The binder covers a mostly helical surface of a YdhG-like domain-containing protein from the Terrabacteria group, along with neighbouring loops and a strand. Every structure and effect described here comes from a computed assessment of the interface, not a measurement.

Target: MTDRPPTDRAEATARIDAILAALPDDQQAALRSLRELVAATAPEAEEAISYGVPAFRYHGRSLVGYAGAKAHCSFFPMSGSILDGHREALKAFDMAKGTVRFTPARPLPGDVVIAIVRERMAEIDAARR

The starting antibody Fv is the first lead: VH: EVQLVQSGAEVKKPGESLKISCKGSGYRFAYYAIAWVRQMPGKGLEWMGMIFPEYSVTRYSPSFQGQVTISADKSITTAYLQWSSLKASDTAMYYCARGIYGAPQTLAYWGQGTLVTVSS VL: DIVMTQTPLSSPVTLGQPASISCRSSQSLQTSNGNNLLSWLQQRPGQPPRLLIYKASNRLSGVPDRFSGSGAGTDFTLKISRVEAEDVGVYYCMQSLQLPITFGGGTKVEIK

Numbering is sequential along each chain. Binder residues carry VH or VL, and all others are the target's.

Problem: VL T31, in CDR-L1, rests against E44. Does VL T31->H leave predicted binding unchanged?

Solution: No, predicted binding drops sharply, and no reliable pose emerges. An imidazole ring may be too bulky beside this target loop.

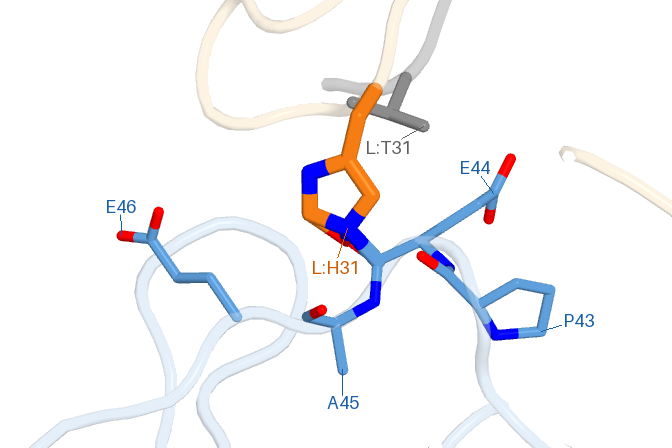
VL T31->H near P43, E44 and E46, with the old side chain gray, the new orange and target residues blue. Only one of the repeated predictions is pictured each time, with dashes for its possible hydrogen bonds; the text follows the consensus of the predictions, so the two can differ.

Problem: VH F52, in CDR-H2, lies against E36, L37 and A40. Identify the impact of VH F52->Y on predicted binding strength.

Solution: Predicted strength decreases greatly, and the binder's placement becomes uncertain. This largely nonpolar helical patch probably cannot accommodate the added hydroxyl.

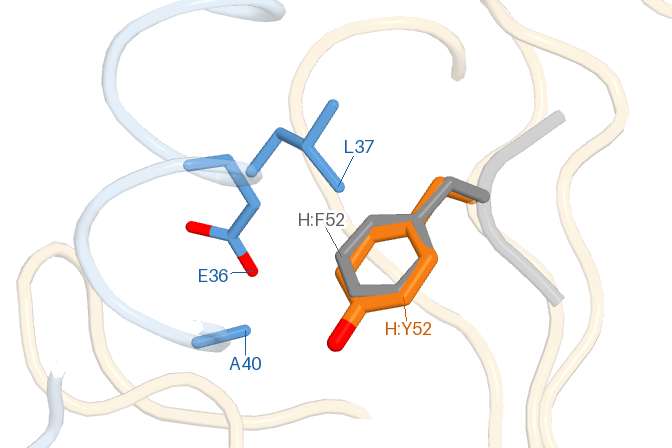
VH F52->Y beside E36, L37 and A40.

Problem: VH A30, in CDR-H1, hydrogen-bonds to S33 through its backbone. Tell me whether VH A30->T leaves modelled binding better or worse than the current lead's.

Solution: Better, and this design becomes the current lead. The S33 bond persists. VH Y101 gains a hydrogen bond and packing with D17 but loses its bond to the R32 backbone, and VH G102 loses its bond to E36. Threonine may help indirectly by resettling the loops.

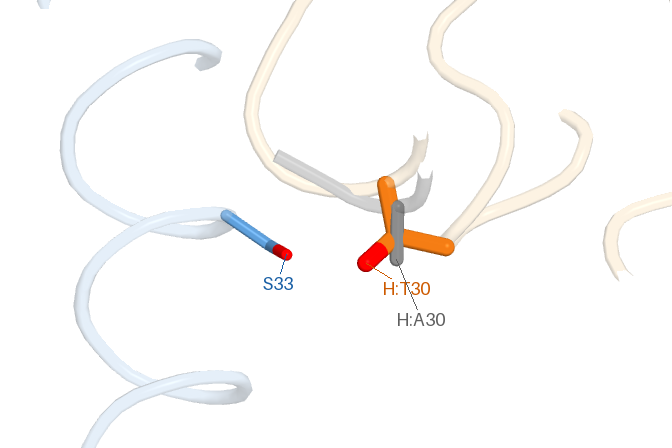
VH A30->T beside S33.

Problem: VH Y55, in CDR-H2, contacts S33, L34, L37 and G110 and hydrogen-bonds to the L34 backbone. Does VH Y55->E improve predicted recognition?

Solution: No, predicted recognition worsens severely, with no dependable pose. Glutamate likely loses the ring's packing while putting charge beside leucines.

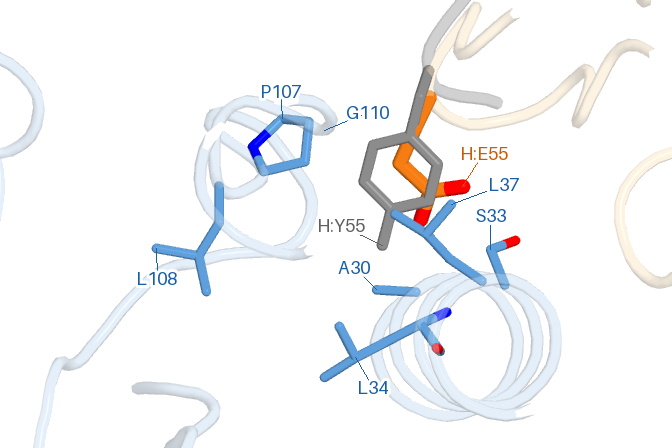
VH Y55->E laid onto the earlier pose, near S33, L34, L37 and G110.

Problem: VH Y32, in CDR-H1, hydrogen-bonds to D3 and touches E36. Is it correct that VH Y32->R outperforms the current lead in computed binding?

Solution: No, computed performance is on par, so tyrosine stays. Arginine forms a salt bridge with E36, which may just offset the lost D3 bond.

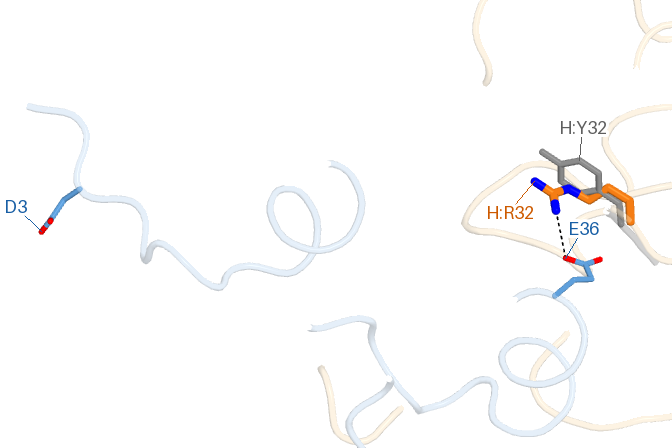
VH Y32->R with D3 and E36.

Problem: With VH T30 in place, VH F52 still meets E36, L37 and A40. In your view, is VH F52->Y expected to make this binder stick better?

Solution: No, expected binding is again far worse, and the pose is unreliable. Seeing this in both backgrounds suggests that the hydroxyl itself fits poorly.

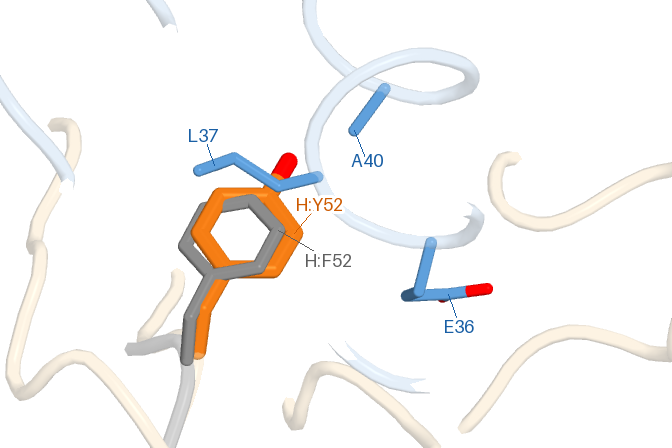
VH F52->Y near E36, L37 and A40.

Problem: VH Y31, in CDR-H1, leans on A29 and R32. Does VH Y31->K leave predicted binding unchanged?

Solution: No, predicted binding falls steeply, with no convincing placement. Lysine removes the ring's packing surface, and its positive charge may repel R32.

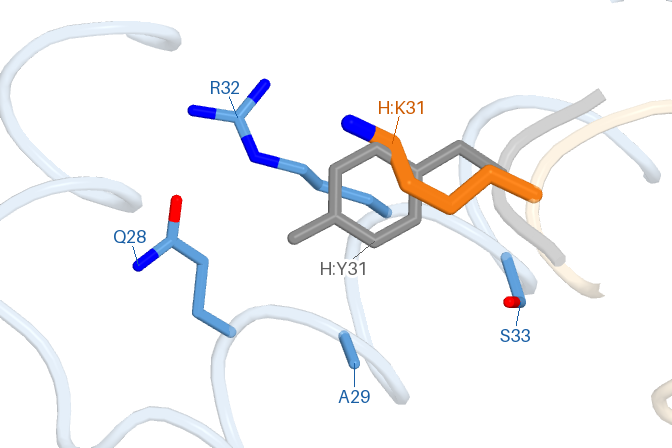
VH Y31->K beside A29 and R32.

Problem: Identify the impact on modelled binding strength of VH Y31->L, which replaces the same ring over A29 and R32.

Solution: Modelled strength decreases. Leucine keeps both contacts, and VH R28 gains a salt bridge with D25 and contact with A29. However, VH F52 loses E36 and VH Y101 loses D17, so leucine's shape may seat the neighbouring loops less well.

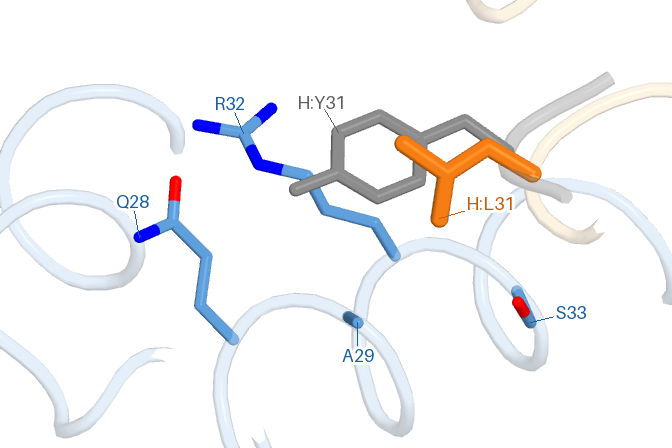
VH Y31->L beside A29 and R32.

Problem: VH R98, at the base of CDR-H3, forms a salt bridge with D3. Tell me whether VH R98->T leaves predicted binding better or worse than the current lead's.

Solution: Much worse. Threonine makes no lasting target contact, and VH P104 loses A40. The long, charged arginine probably both holds D3 and supports the loop.

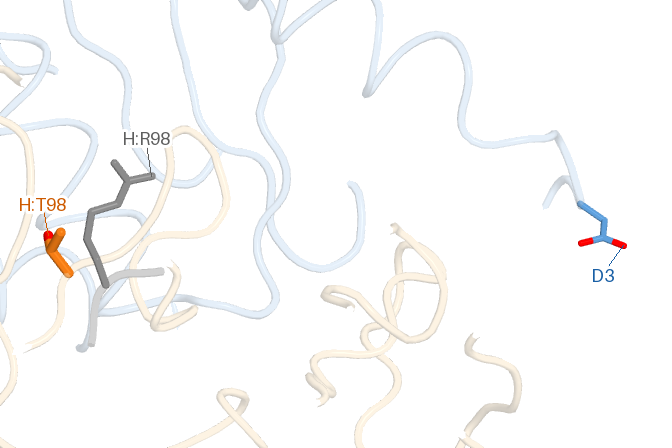
VH R98->T with D3.

Problem: VH Q105, in CDR-H3, hydrogen-bonds to the A40 backbone. Does VH Q105->I confer improved recognition in the prediction?

Solution: No, predicted recognition is about the same, so the current lead stays. Isoleucine sits against A40 and P43, while VL S32 loses its hydrogen bond to H59. Nonpolar packing may roughly repay the lost bonds.

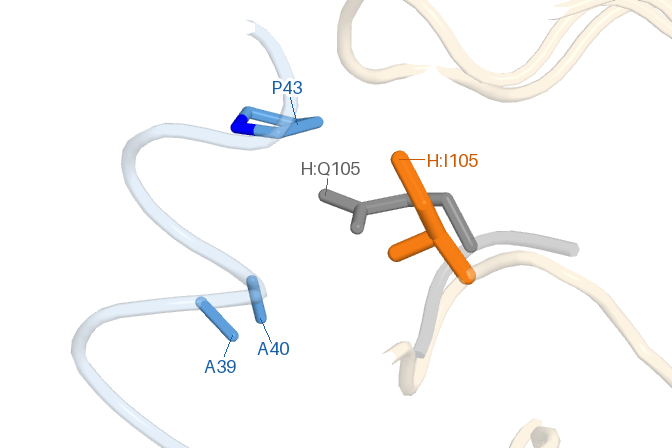
VH Q105->I near A39, A40 and P43.

Problem: VL T31 touches E44. Is it correct that VL T31->S outperforms the current lead in computed binding?

Solution: No, it is computed to underperform. Serine still touches E44, and VL S32 trades its hydrogen bond with H59 for one with the E44 backbone. Given histidine's result too, threonine seems to offer a useful methyl group without excess bulk.

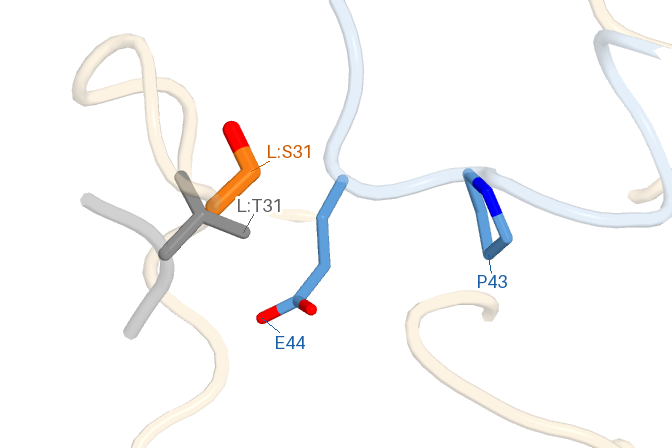
VL T31->S beside P43 and E44.

Problem: VH G102, in CDR-H3, only grazes A39. Would you expect VH G102->K to make the binder stick better?

Solution: No, predicted binding gets worse. Lysine finds no stable partner, VH Y101 loses hydrogen bonds to D17 and R32, and VH P104 loses E36. Glycine probably permits a backbone shape that positions these neighbours.

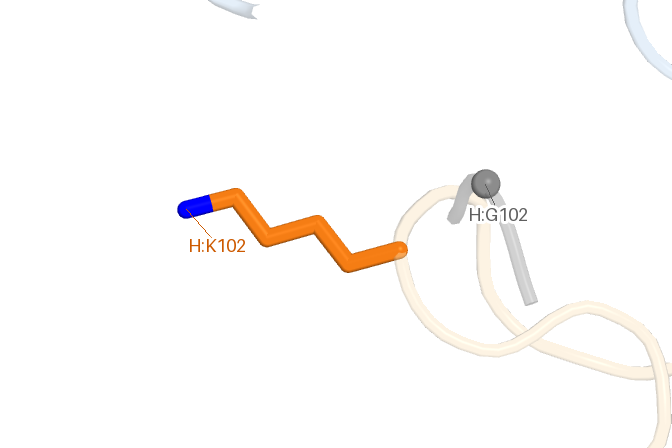
VH G102->K, with no target residue close enough to draw.

Problem: VH Y31 covers A29 and R32. Does VH Y31->I leave modelled binding unchanged?

Solution: No, modelled binding goes up, and this design becomes the current lead. Isoleucine keeps both contacts and VH R28 reaches A29, though VH Y101 stops packing against D17. Branching near the backbone may fit this helix better than leucine's shape does, but the contacts do not fully explain the difference.

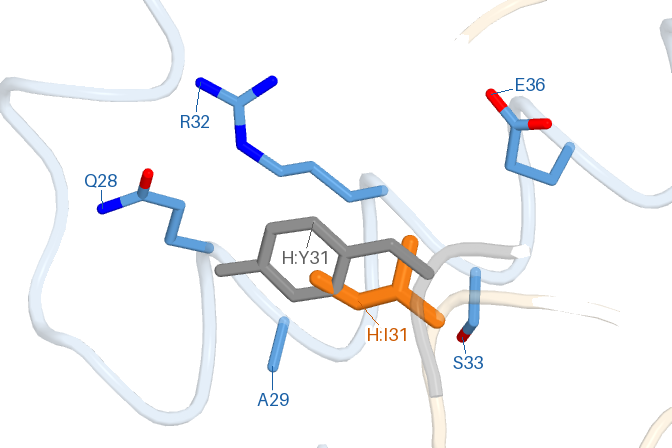
VH Y31->I near A29, R32 and S33.

Problem: VH Y55 now contacts S33, L37, P107 and G110 and hydrogen-bonds to the L34 backbone. Identify the impact of VH Y55->V on predicted binding strength.

Solution: Predicted strength decreases greatly, leaving the pose in doubt. Valine is nonpolar but short. Taken with glutamate's result, this suggests the site needs tyrosine's reach, ring or hydroxyl.

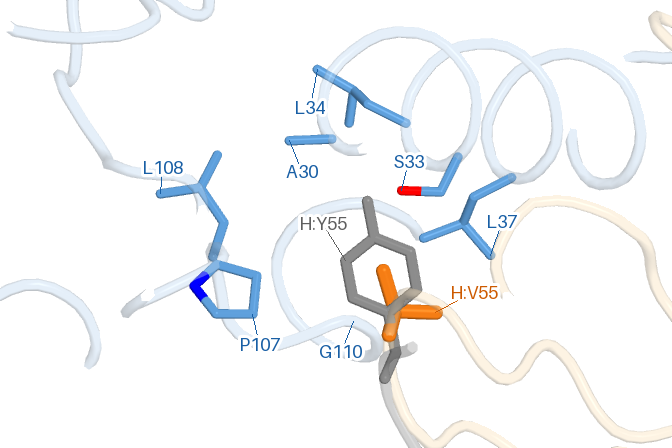
VH Y55->V laid onto the earlier pose, near L34, L37, P107 and G110.

Problem: VL N33, in CDR-L1, touches and hydrogen-bonds to E46. Tell me whether VL N33->Y leaves computed binding better or worse than the current lead's.

Solution: Neither; computed binding looks about equal, and asparagine stays. Tyrosine lies against E46 and R57 and hydrogen-bonds to the backbones of R57, Y58 and G60, while VH Y101 gains packing with R32. Losing the E46 bond and displacing water may cancel these gains.

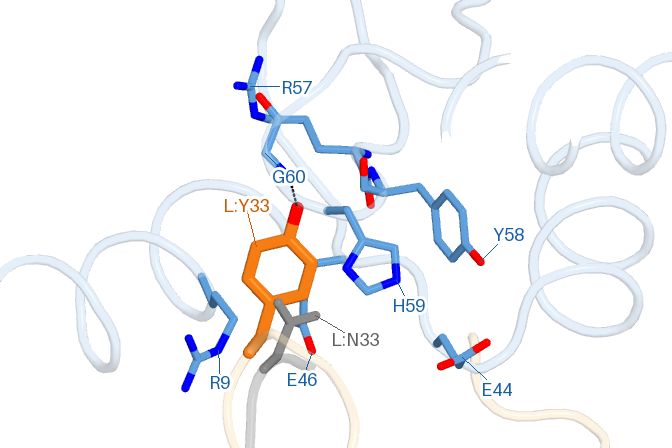
VL N33->Y near E46, R57, Y58 and G60.

Problem: VH Q105 touches A40 and hydrogen-bonds to its backbone. Does VH Q105->L improve predicted recognition?

Solution: Yes, predicted recognition improves, and this design becomes the current lead. Leucine exchanges A40 for P43, and VH Y101 regains packing with D17. A nonpolar side chain plausibly suits the proline ring, although isoleucine's neutral result on an earlier lead suggests shape or background also matters.

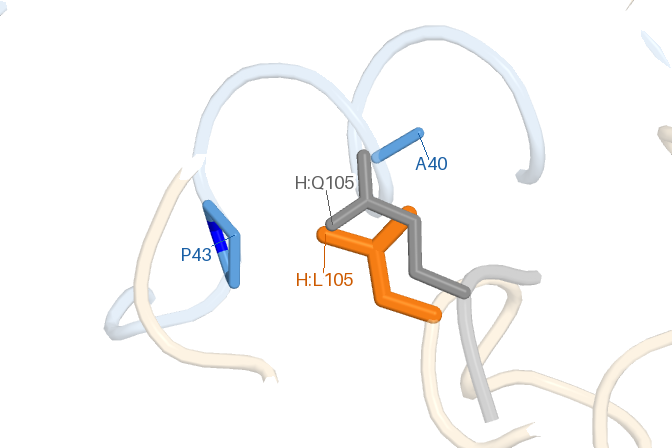
VH Q105->L beside A40 and P43.

Problem: VH A33, in CDR-H1, hydrogen-bonds to E36 through its backbone. Is it correct that VH A33->K outperforms the current lead in modelled binding?

Solution: No, it is modelled to underperform badly. The binder shifts, with lysine meeting P43, VH T30 losing its S33 bond, and VH P104 losing E36 and A40. There is probably no room for a long side chain in the earlier pose.

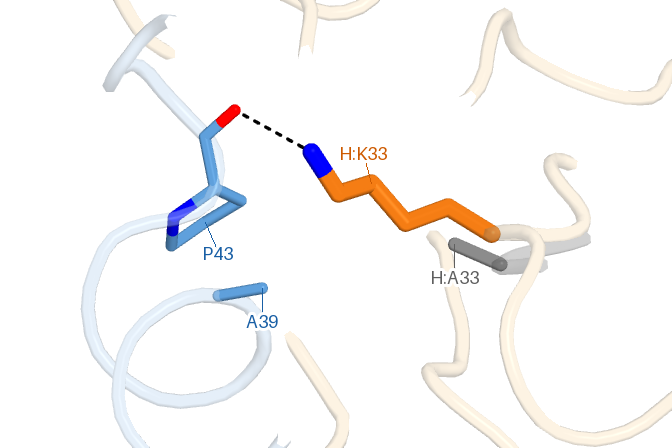
VH A33->K near A39 and P43, with the old binder laid onto the new pose.

The best design overall carries VH A30->T, VH Y31->I and VH Q105->L. It has a confidently modelled interface and is predicted to bind far better than the start.

Final design: VH: EVQLVQSGAEVKKPGESLKISCKGSGYRFTIYAIAWVRQMPGKGLEWMGMIFPEYSVTRYSPSFQGQVTISADKSITTAYLQWSSLKASDTAMYYCARGIYGAPLTLAYWGQGTLVTVSS VL: DIVMTQTPLSSPVTLGQPASISCRSSQSLQTSNGNNLLSWLQQRPGQPPRLLIYKASNRLSGVPDRFSGSGAGTDFTLKISRVEAEDVGVYYCMQSLQLPITFGGGTKVEIK

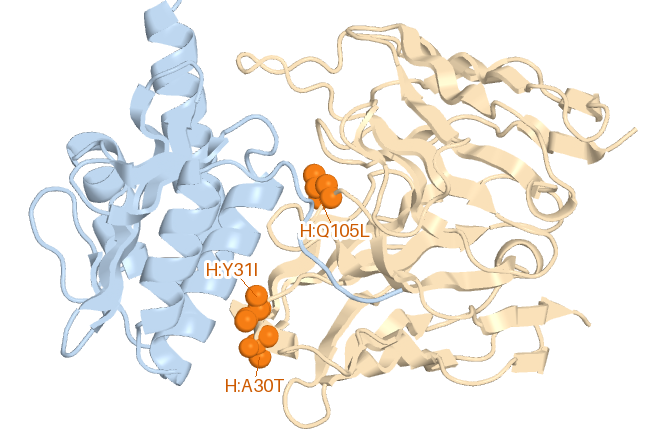
The final complex, with the target pale blue, the binder pale orange and side chains that differ from the start as orange spheres.

The predictions favor a close fit along the target helix from A29 to A40: phenylalanine at VH 52 over L37 and A40, tyrosine at VH 55 reaching the L34 backbone, threonine at VH 30 and isoleucine at VH 31. They also favor leucine at VH 105 against P43, threonine at VL 31 against E44, and arginine at VH 98, with small residues kept at VH 33 and VH 102. VH 32 and VL 33 tolerate the alternatives tried.

They argue against a hydroxyl at VH 52, a short or acidic residue at VH 55, leucine at VH 31, histidine or serine at VL 31, and lysine at VH 31, VH 33 or VH 102. On this surface, side-chain shape appears to matter more than simply adding contacts.